# Mutating a minibinder against an ASCH domain-containing protein

The starting design was an 84-residue minibinder with helices and three strands, and it had no well-defined place on its target, an ASCH domain-containing protein. All the structures and outcomes described here were computed, and none was measured.

The target sequence: MKALSIRQPWAWLIVNGYKDIENRSWPTRFRGEFLVHASKGMTRAEYDDVDLMLALDEQLQHIKLPAFEQLERGGIVGVAAITDCVTRSKSPWFFGSHGFVLIGAKPAPFVPLKGMLGFFDVPAGVAMP

The starting binder: NRLVEEVLREILEQPKGLEEELYEEARRAVEEFIRKSKPDEVKVQGKLDKKTGEYKILLRSKENEGKMQRFSVRPSEEIRKKLQ

Predicted starting complex, target first:
């Protein structure tokens, strides 16, 4: 099954159904389910930037991030599906040259795993109980 | 330049010539962000923090969910009334 590495707190926003676009500088023809892998790295500045962004947007200010220390990193945190790759969108989550349109996001129990660039393969016995 | 001026207008939402000191402080921060990130477009979000009296600003480029930069300015009492 394919996985994609996404930095926190963006990964949390995706698996909990808030963020419906994943932004990339590159397009993809991949469609279907993928495992959301939370990247190992996150700085407090990155967390605070996103926290402030949510607070400043009328559409997003109801969203409450977990504490910095509670965000799981360096592993699988859930599943989502890509239905489209767009270059324009009215979503408040679209900020890139390419947006991967997401549906069916669900959190899952954390599975530690080293991330890779782009979509990468994860053996089925590794990712889920 | 034009991008800097557009971003500054969004930040301040003020009549022409209202607050030169606030304008120059914001200009320096915006110029630094544009120089470092070299964005095509900048999204601006800002809000008065009632606890501190500071106007908190987030600049975000539109590439790769963008580089972000936070800064604050302390507007005069007159401008704070307009922002409320």
């Amino acid at each position: 099954m394919k996985a994609l590495s996404i930095r926190q707190p963006w990964a949390w926003l995706i698996v909990n159904g808030y963020k419906d676009i994943e932004n990339r500088s590159w397009p993809t023809r991949f469609r279907g389910e993928f495992l959301v892998h939370a990247s190992k790295g996150m700085t407090r500045a990155e967390y605070d930037d996103v926290d402030l962004m949510l607070a400043l947007d009328e559409q997003l200010q109801h969203i409450k991030l977990p504490a910095f220390e509670q965000l799981e990193r360096g592993g699988i945190v859930g599943v989502a599906a890509i239905t489209d790759c767009v270059t324009r969108s009215k979503s408040p989550w679209f900020f890139g040259s390419h947006g991967f349109v997401l549906i069916g996001a669900k959190p899952a129990p954390f599975v530690p795993l080293k991330g890779m660039l782009g979509f990468f393969d994860v053996p089925a016995g590794v990712a889920m109980p | 330049n034009r991008l800097v001026e557009e971003v500054l207008r969004e930040i301040l939402e003020q009549p022409k010539g209202l607050e030169e000191e606030l304008y120059e402080e914001a200009r320096r921060a915006v110029e630094e962000f544009i120089r470092k990130s070299k964005p095509d477009e900048v999204k601006v979000q800002g809000k008065l923090d009632k606890k501190t009296g500071e106007y908190k600003i987030l600049l975000r480029s539109k590439e790769n969910e963008g580089k972000m930069q936070r800064f604050s300015v302390r507007p005069s009492e007159e401008i704070r009334k307009k922002l409320q």

Each variant was made from the best design up to that point, called the reference, and was compared with it.

With the starting design as the baseline, R70M lowered predicted affinity. The mutation replaced a charged arginine on the binder's third strand with a hydrophobic methionine. Neither design could be placed reliably on the target, so no particular contact explained the loss.

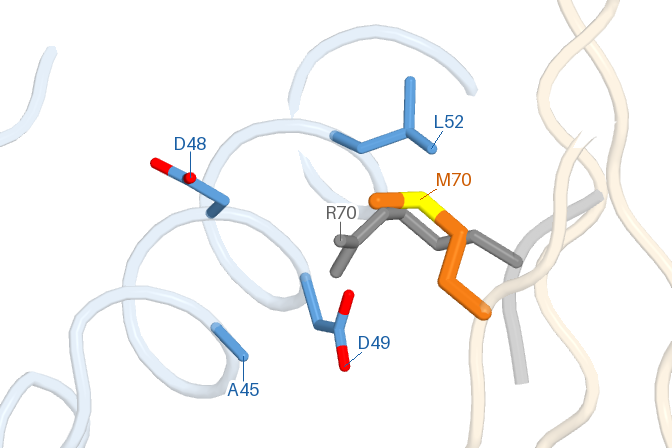
R70M near target Ala45, Asp48, Asp49 and Leu52, with the old side chain in gray, the new one in orange and target residues in blue. Only one of the repeated predictions is pictured each time, with dashes for its possible hydrogen bonds; the discussion ignores those that don't recur across predictions.

Q45F, when placed in the reference, shifted predicted binding unfavorably. An aromatic ring took the place of a polar glutamine on the first strand. The binder still had no settled position, which left the reason for the decline unclear.

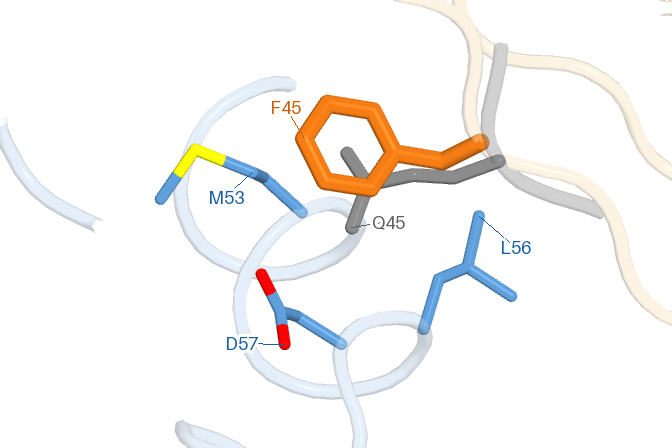
Q45F with target Met53, Leu56 and Asp57.

E65V was predicted to leave the binder holding the target about as tightly as before. It exchanged a negative charge in a loop for a small branched hydrocarbon. With the pose uncertain on both sides of the comparison, this said little about what the position could do in a formed interface.

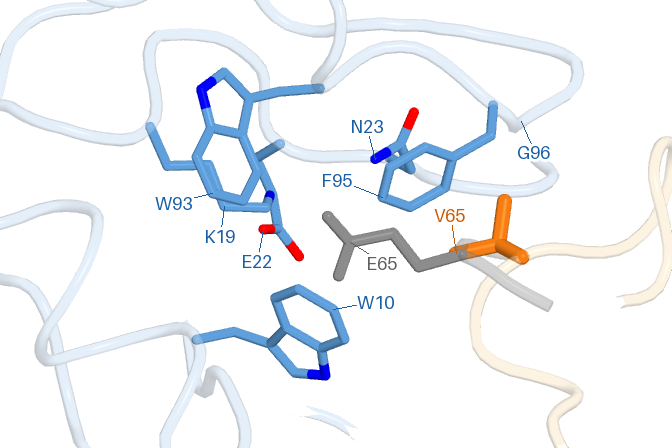
E65V with target residues including Trp10, Lys19, Asn23 and Phe95.

Introduced into the binder, G66H gave a greatly improved predicted affinity. The design now took up a definite pose, in which the new loop histidine lay against target Trp10 and formed a hydrogen bond to it. Glycine has no side chain to offer, whereas histidine brings both a flat ring and polar nitrogens, which may have anchored the loop. Replacing glycine could also have made the loop less flexible. This variant became the reference.

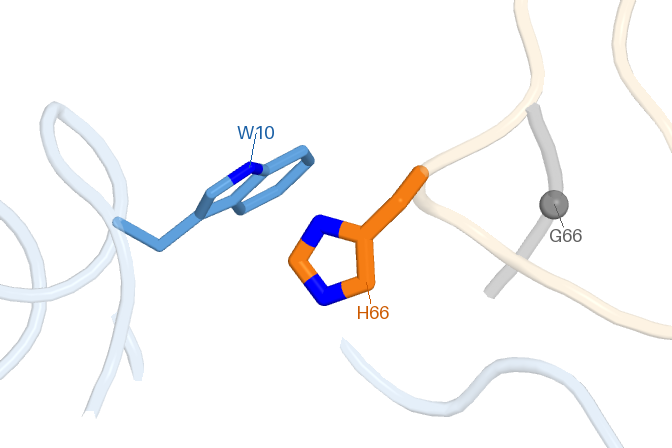
G66H beside target Trp10, with the earlier binder superimposed on the variant's pose.

Once K62L+R70M was introduced, the design became a much weaker binder in the prediction. Binder Arg70 had formed a salt bridge with target Asp49, hydrogen-bonded to the backbone of target Ala45 and rested against Asp48, Asp49 and Leu52 on the same target helix. Methionine kept only the Leu52 contact.

In the binder's loop, Lys62 had only grazed target Phe95 and Gly96, while Leu62 made a hydrogen bond to Gly96 between backbone atoms. Binder Leu58 also gained contact with target Asp49. Removing a positive charge from an acidic patch plausibly outweighed these gains, although the two mutations were not separated in this background.

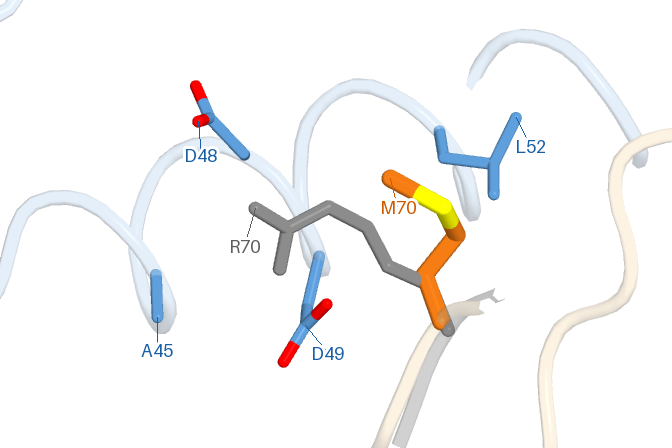
R70M with target Ala45, Asp48, Asp49 and Leu52.

Next came Q45Y+R60W, and predicted affinity worsened sharply. In the reference, Gln45 on the binder's first strand touched target Leu56, and Arg60 on the second lay against target Met53 and Phe95. With both replaced by large aromatics, the binder no longer had a dependable pose. The rigid rings may have fitted poorly where flexible chains had been, but either mutation could have been responsible.

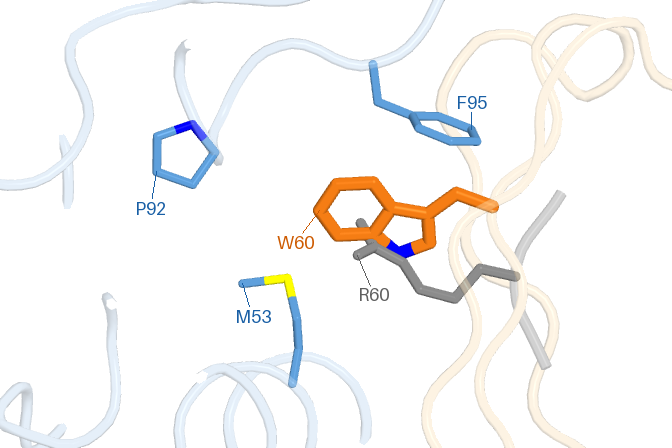
R60W with target Met53, Pro92 and Phe95.

With the G66H reference as the baseline, Q45M+R60Q raised predicted affinity. Binder Met45 kept the contact with target Leu56 and extended to Asp57. Binder Gln60 stayed against target Phe95 but gave up the arginine's contact with Met53. Elsewhere, binder Lys43 gained a salt bridge with target Asp57, and binder Leu58 lost contact with target Leu56.

A flexible hydrophobic methionine is a reasonable partner for leucine, and the shorter glutamine may have let the strands settle differently. Because they arrived together, neither could take the credit alone. Both were carried forward with G66H as the new reference.

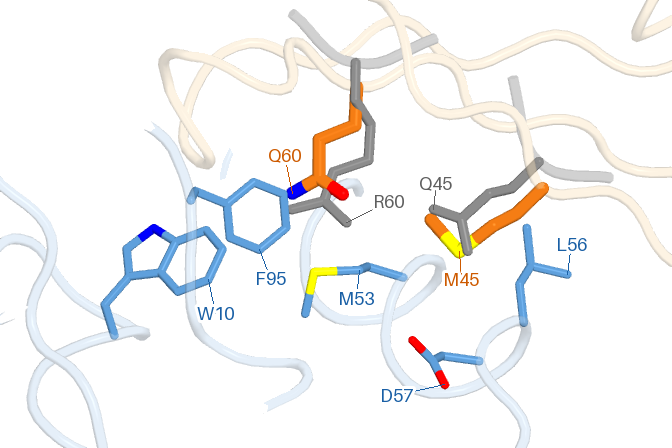
Q45M+R60Q with target Trp10, Met53, Leu56, Asp57 and Phe95.

I34V+K47R, when placed in this reference, shifted modelled binding unfavorably. Position 34, in the binder's second helix, made no lasting contact with the target as either isoleucine or valine. On the first strand, Arg47 leaned on target Leu56 just as Lys47 had. The contacts did not account for the decline.

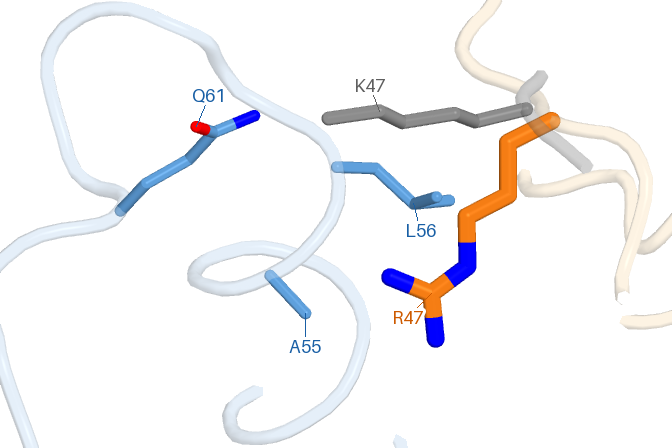
K47R with target Ala55, Leu56 and Gln61.

E21S+K47R left the binder with about the same expected grip on the target. Position 21, also in the second helix, stayed out of the interface. This time binder Arg47 added a hydrogen bond to the backbone of target Ala55 while still touching Leu56. The extra bond came with no net benefit, and the reference was kept.

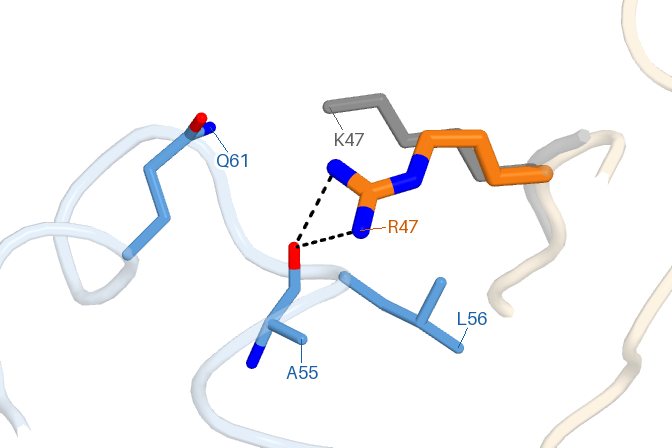
K47R, from the E21S+K47R variant, with target Ala55, Leu56 and Gln61.

Introduced on its own, E65K severely compromised predicted affinity. Binder Glu65 had nestled against target Trp10, Asn23 and Phe95, with a hydrogen bond to Asn23 and a salt bridge to target Lys19. Lysine preserved that packing and the hydrogen bond, but put a positive charge beside Lys19. Binder Met68 also lost contact with target Met53. Although the glutamate sat near another acid, target Glu22, its pairing with Lys19 appeared to matter more than that repulsion.

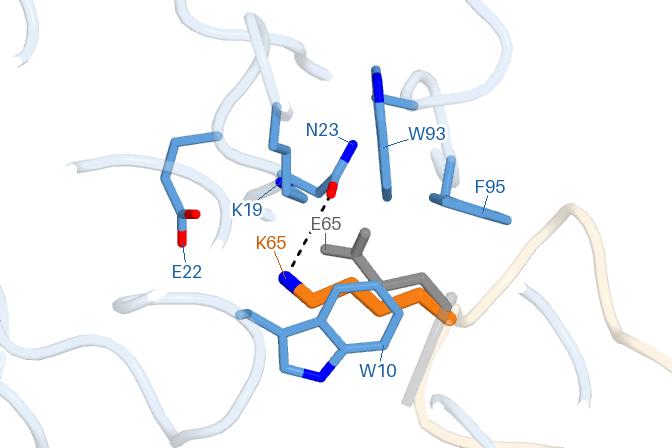
E65K with target Trp10, Lys19, Glu22, Asn23, Trp93 and Phe95.

Once E21S+I34V was introduced, the design was predicted to bind neither more tightly nor more weakly, and the reference stayed. Neither helix position engaged the target consistently, before or after. Both I34V and K47R had now appeared in a neutral pair, so their poorer result together could not be pinned on either one.

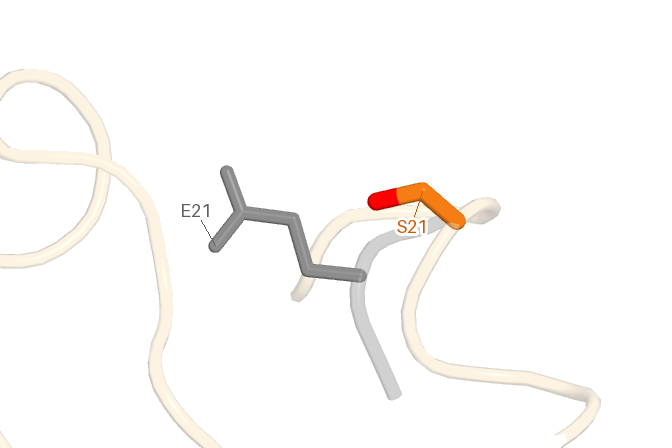
E21S, with the earlier binder superimposed on the variant's pose and no target residue near enough to draw.

The next variant carried R35E+R74P, and computed affinity worsened. Position 35 in the binder's second helix and position 74 in a loop had no persistent target contacts in either design, so the interface offered no direct explanation. The pair made the binder more negative, which might be unhelpful opposite an acidic target helix, and proline could have constrained the loop. Both ideas remained conjecture.

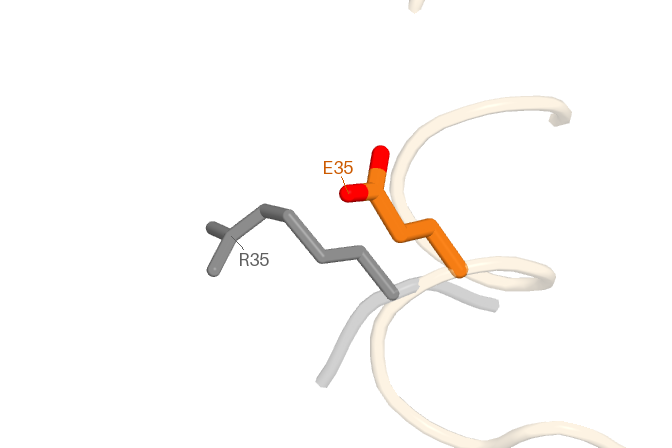
R35E, with no target residue near enough to draw.

Against the reference, K47L+L58R lowered predicted affinity steeply. Binder Lys47 had touched target Leu56, while Leu58, on the second strand, sat on target Leu52 and Met53. The variant could no longer be placed with any certainty. Pushing a charged arginine into that hydrophobic contact was a likely cause, though a contribution from K47L could not be excluded.

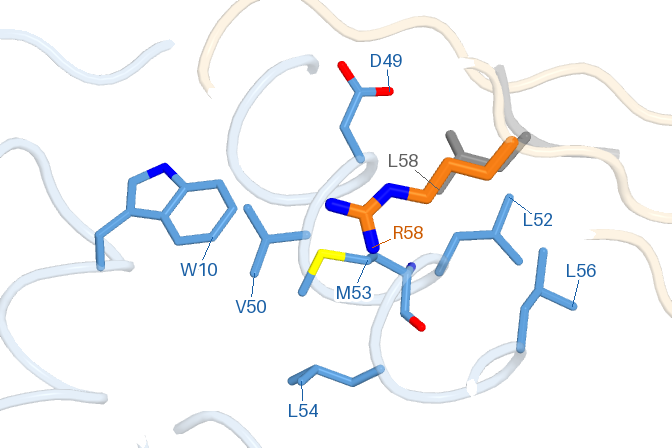
L58R, with the variant superimposed on the reference pose, among target residues including Asp49, Leu52, Met53 and Leu56.

Q60M, placed alone in the reference, shifted predicted binding very unfavorably. Locally it looked attractive, since binder Met60 kept target Phe95 and added Met53. Binder Met45 also reached Met53, Leu58 reached target Asp49, and Arg70 gained a hydrogen bond to the backbone of target Ala45.

However, binder Lys43 lost its salt bridge with target Asp57, binder Met68 came away from target Met53, and binder Arg70 no longer packed against target Asp49. The methionine seemed to rearrange the interface, trading useful contacts for less useful ones.

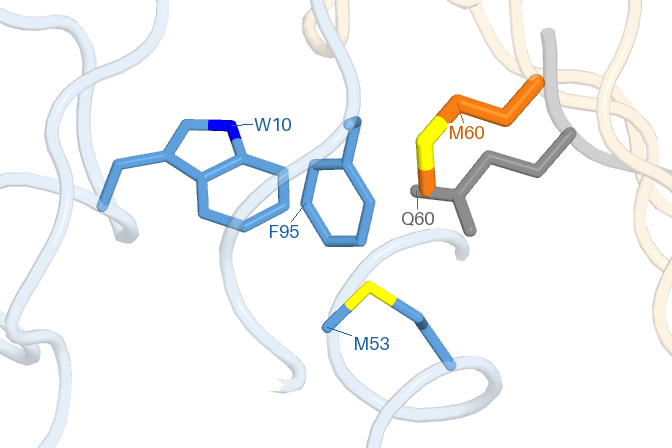
Q60M with target Trp10, Met53 and Phe95.

M68F+R70K was predicted to leave the binder holding the target less tightly. On the third strand, Met68 had fitted among target Trp10, Asp49, Val50 and Met53, and phenylalanine kept all but Val50. Binder Lys70 preserved the salt bridge with target Asp49 and the contact with Leu52, but lacked arginine's packing against Asp48 and Asp49. New contacts from binder Met45 to target Met53 and from binder Leu58 to target Leu56 did not make up the difference. Since charge and hydrophobic character were conserved, shape probably mattered at one or both positions.

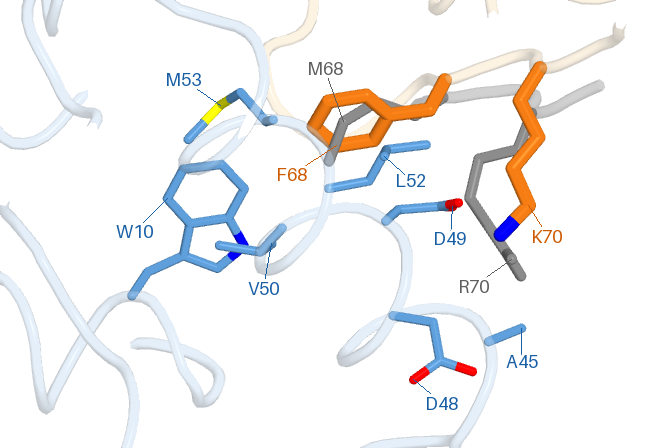
M68F+R70K with target residues including Trp10, Asp48, Asp49, Val50, Leu52 and Met53.

Introduced together, M45Y+Q60M gave a reduced predicted affinity. Binder Tyr45 touched target Met53 as well as Leu56 and Asp57, while Met60 touched only target Phe95, as glutamine had. Binder Lys43 gained contact with Phe95, and new hydrogen bonds ran from binder Lys47 to target Gln61 and from binder Arg70 to the backbone of target Asp48.

In exchange, the salt bridges from binder Lys43 to target Asp57 and from binder Glu65 to target Lys19 disappeared, as did the backbone hydrogen bond between binder Lys62 and target Gly96. Both variants containing Met60 had thus lost the Asp57 bridge, although the penalty was milder here.

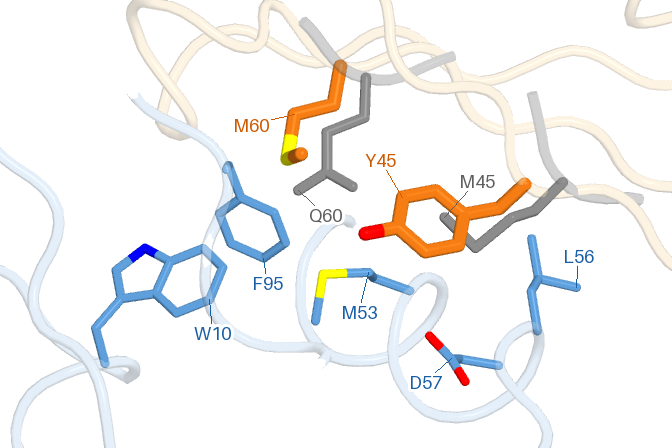
M45Y+Q60M with target Trp10, Met53, Leu56, Asp57 and Phe95.

Once K43E+Q60R was introduced, the design became a weaker binder in the model. On the first strand, Glu43 made no stable contact where lysine had paired with target Asp57, as might be expected of two acids. The restored binder Arg60 touched target Met53 along with Phe95, and the backbone bond from binder Lys62 to target Gly96 was lost. The broken salt bridge was a plausible contributor, but its effect could not be separated from that of the arginine.

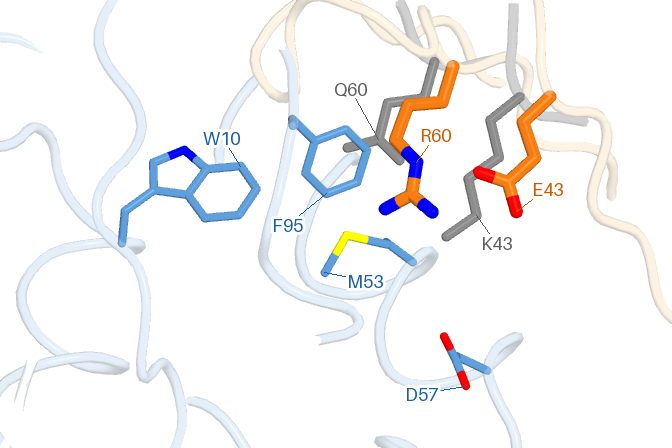
K43E+Q60R with target Trp10, Met53, Asp57 and Phe95.

With E65Q, predicted affinity worsened greatly. Glutamine is nearly the same shape as glutamate, and it kept the packing against target Trp10, Asn23 and Phe95 and the hydrogen bond to Asn23. The salt bridge to target Lys19 was gone, and binder Met68 again lost target Met53. Merely neutralizing position 65 was therefore costly, which pointed to the negative charge itself. E65V had presumably been tolerated because the starting design had no settled interface to lose.

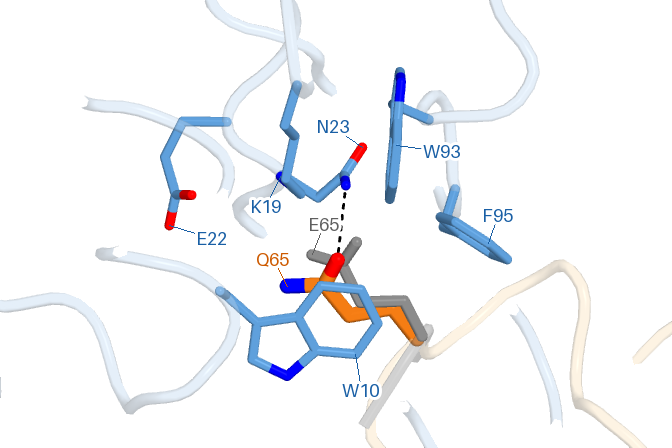
E65Q with target Trp10, Lys19, Glu22, Asn23, Trp93 and Phe95.

The best design overall was Q45M+R60Q+G66H. It had a confidently modelled interface and was predicted to bind far better than the starting design.

Its sequence: NRLVEEVLREILEQPKGLEEELYEEARRAVEEFIRKSKPDEVKVMGKLDKKTGEYKILLQSKENEHKMQRFSVRPSEEIRKKLQ

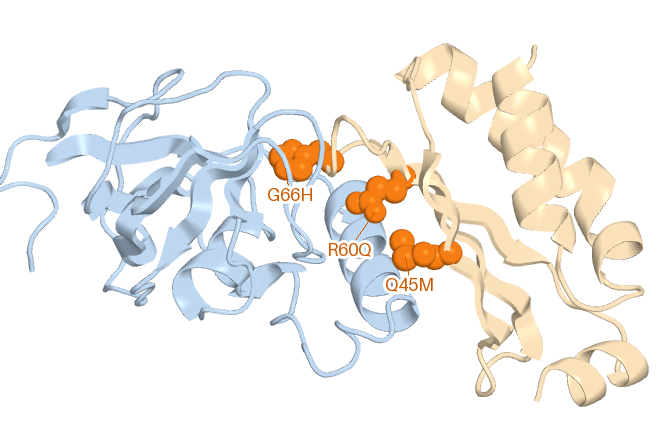
The whole final complex, with the target in pale blue, the binder in pale orange and the side chains changed by Q45M+R60Q+G66H as orange spheres.

For this target, the predictions favored a binder that laid its strands across the target helix bearing Asp49, Leu52, Met53 and Leu56, and set a loop against target Trp10. Single mutations gave the clearest evidence at three binder positions. Position 66 did far better with histidine than glycine, and in the final design its ring rested on target Arg7 and Trp10. Position 65 called for a negative charge facing target Lys19. Position 60, beside target Phe95, strongly preferred polar glutamine to methionine.

The remaining preferences were inferred from contacts and paired mutations, and were less certain. The predictions favored nonaromatic hydrophobic side chains on the strands: Met45 against target Leu56, Leu58 against target Leu52 and Met53, and Met68 among target Trp10, Val50 and Met53. Positive charges flanked them, with binder Lys43 paired to target Asp57 and binder Arg70 to target Asp49. Binder Lys47 added packing on target Leu56, and the backbone of binder Lys62 bonded to target Gly96.

The changes to avoid, by these predictions, were removing those complementary charges, putting a charge on the hydrophobic patch and crowding the strands with aromatic rings. Mutations away from the interface brought no predicted gain, and extra hydrophobic contact did not pay when it came at the expense of a salt bridge.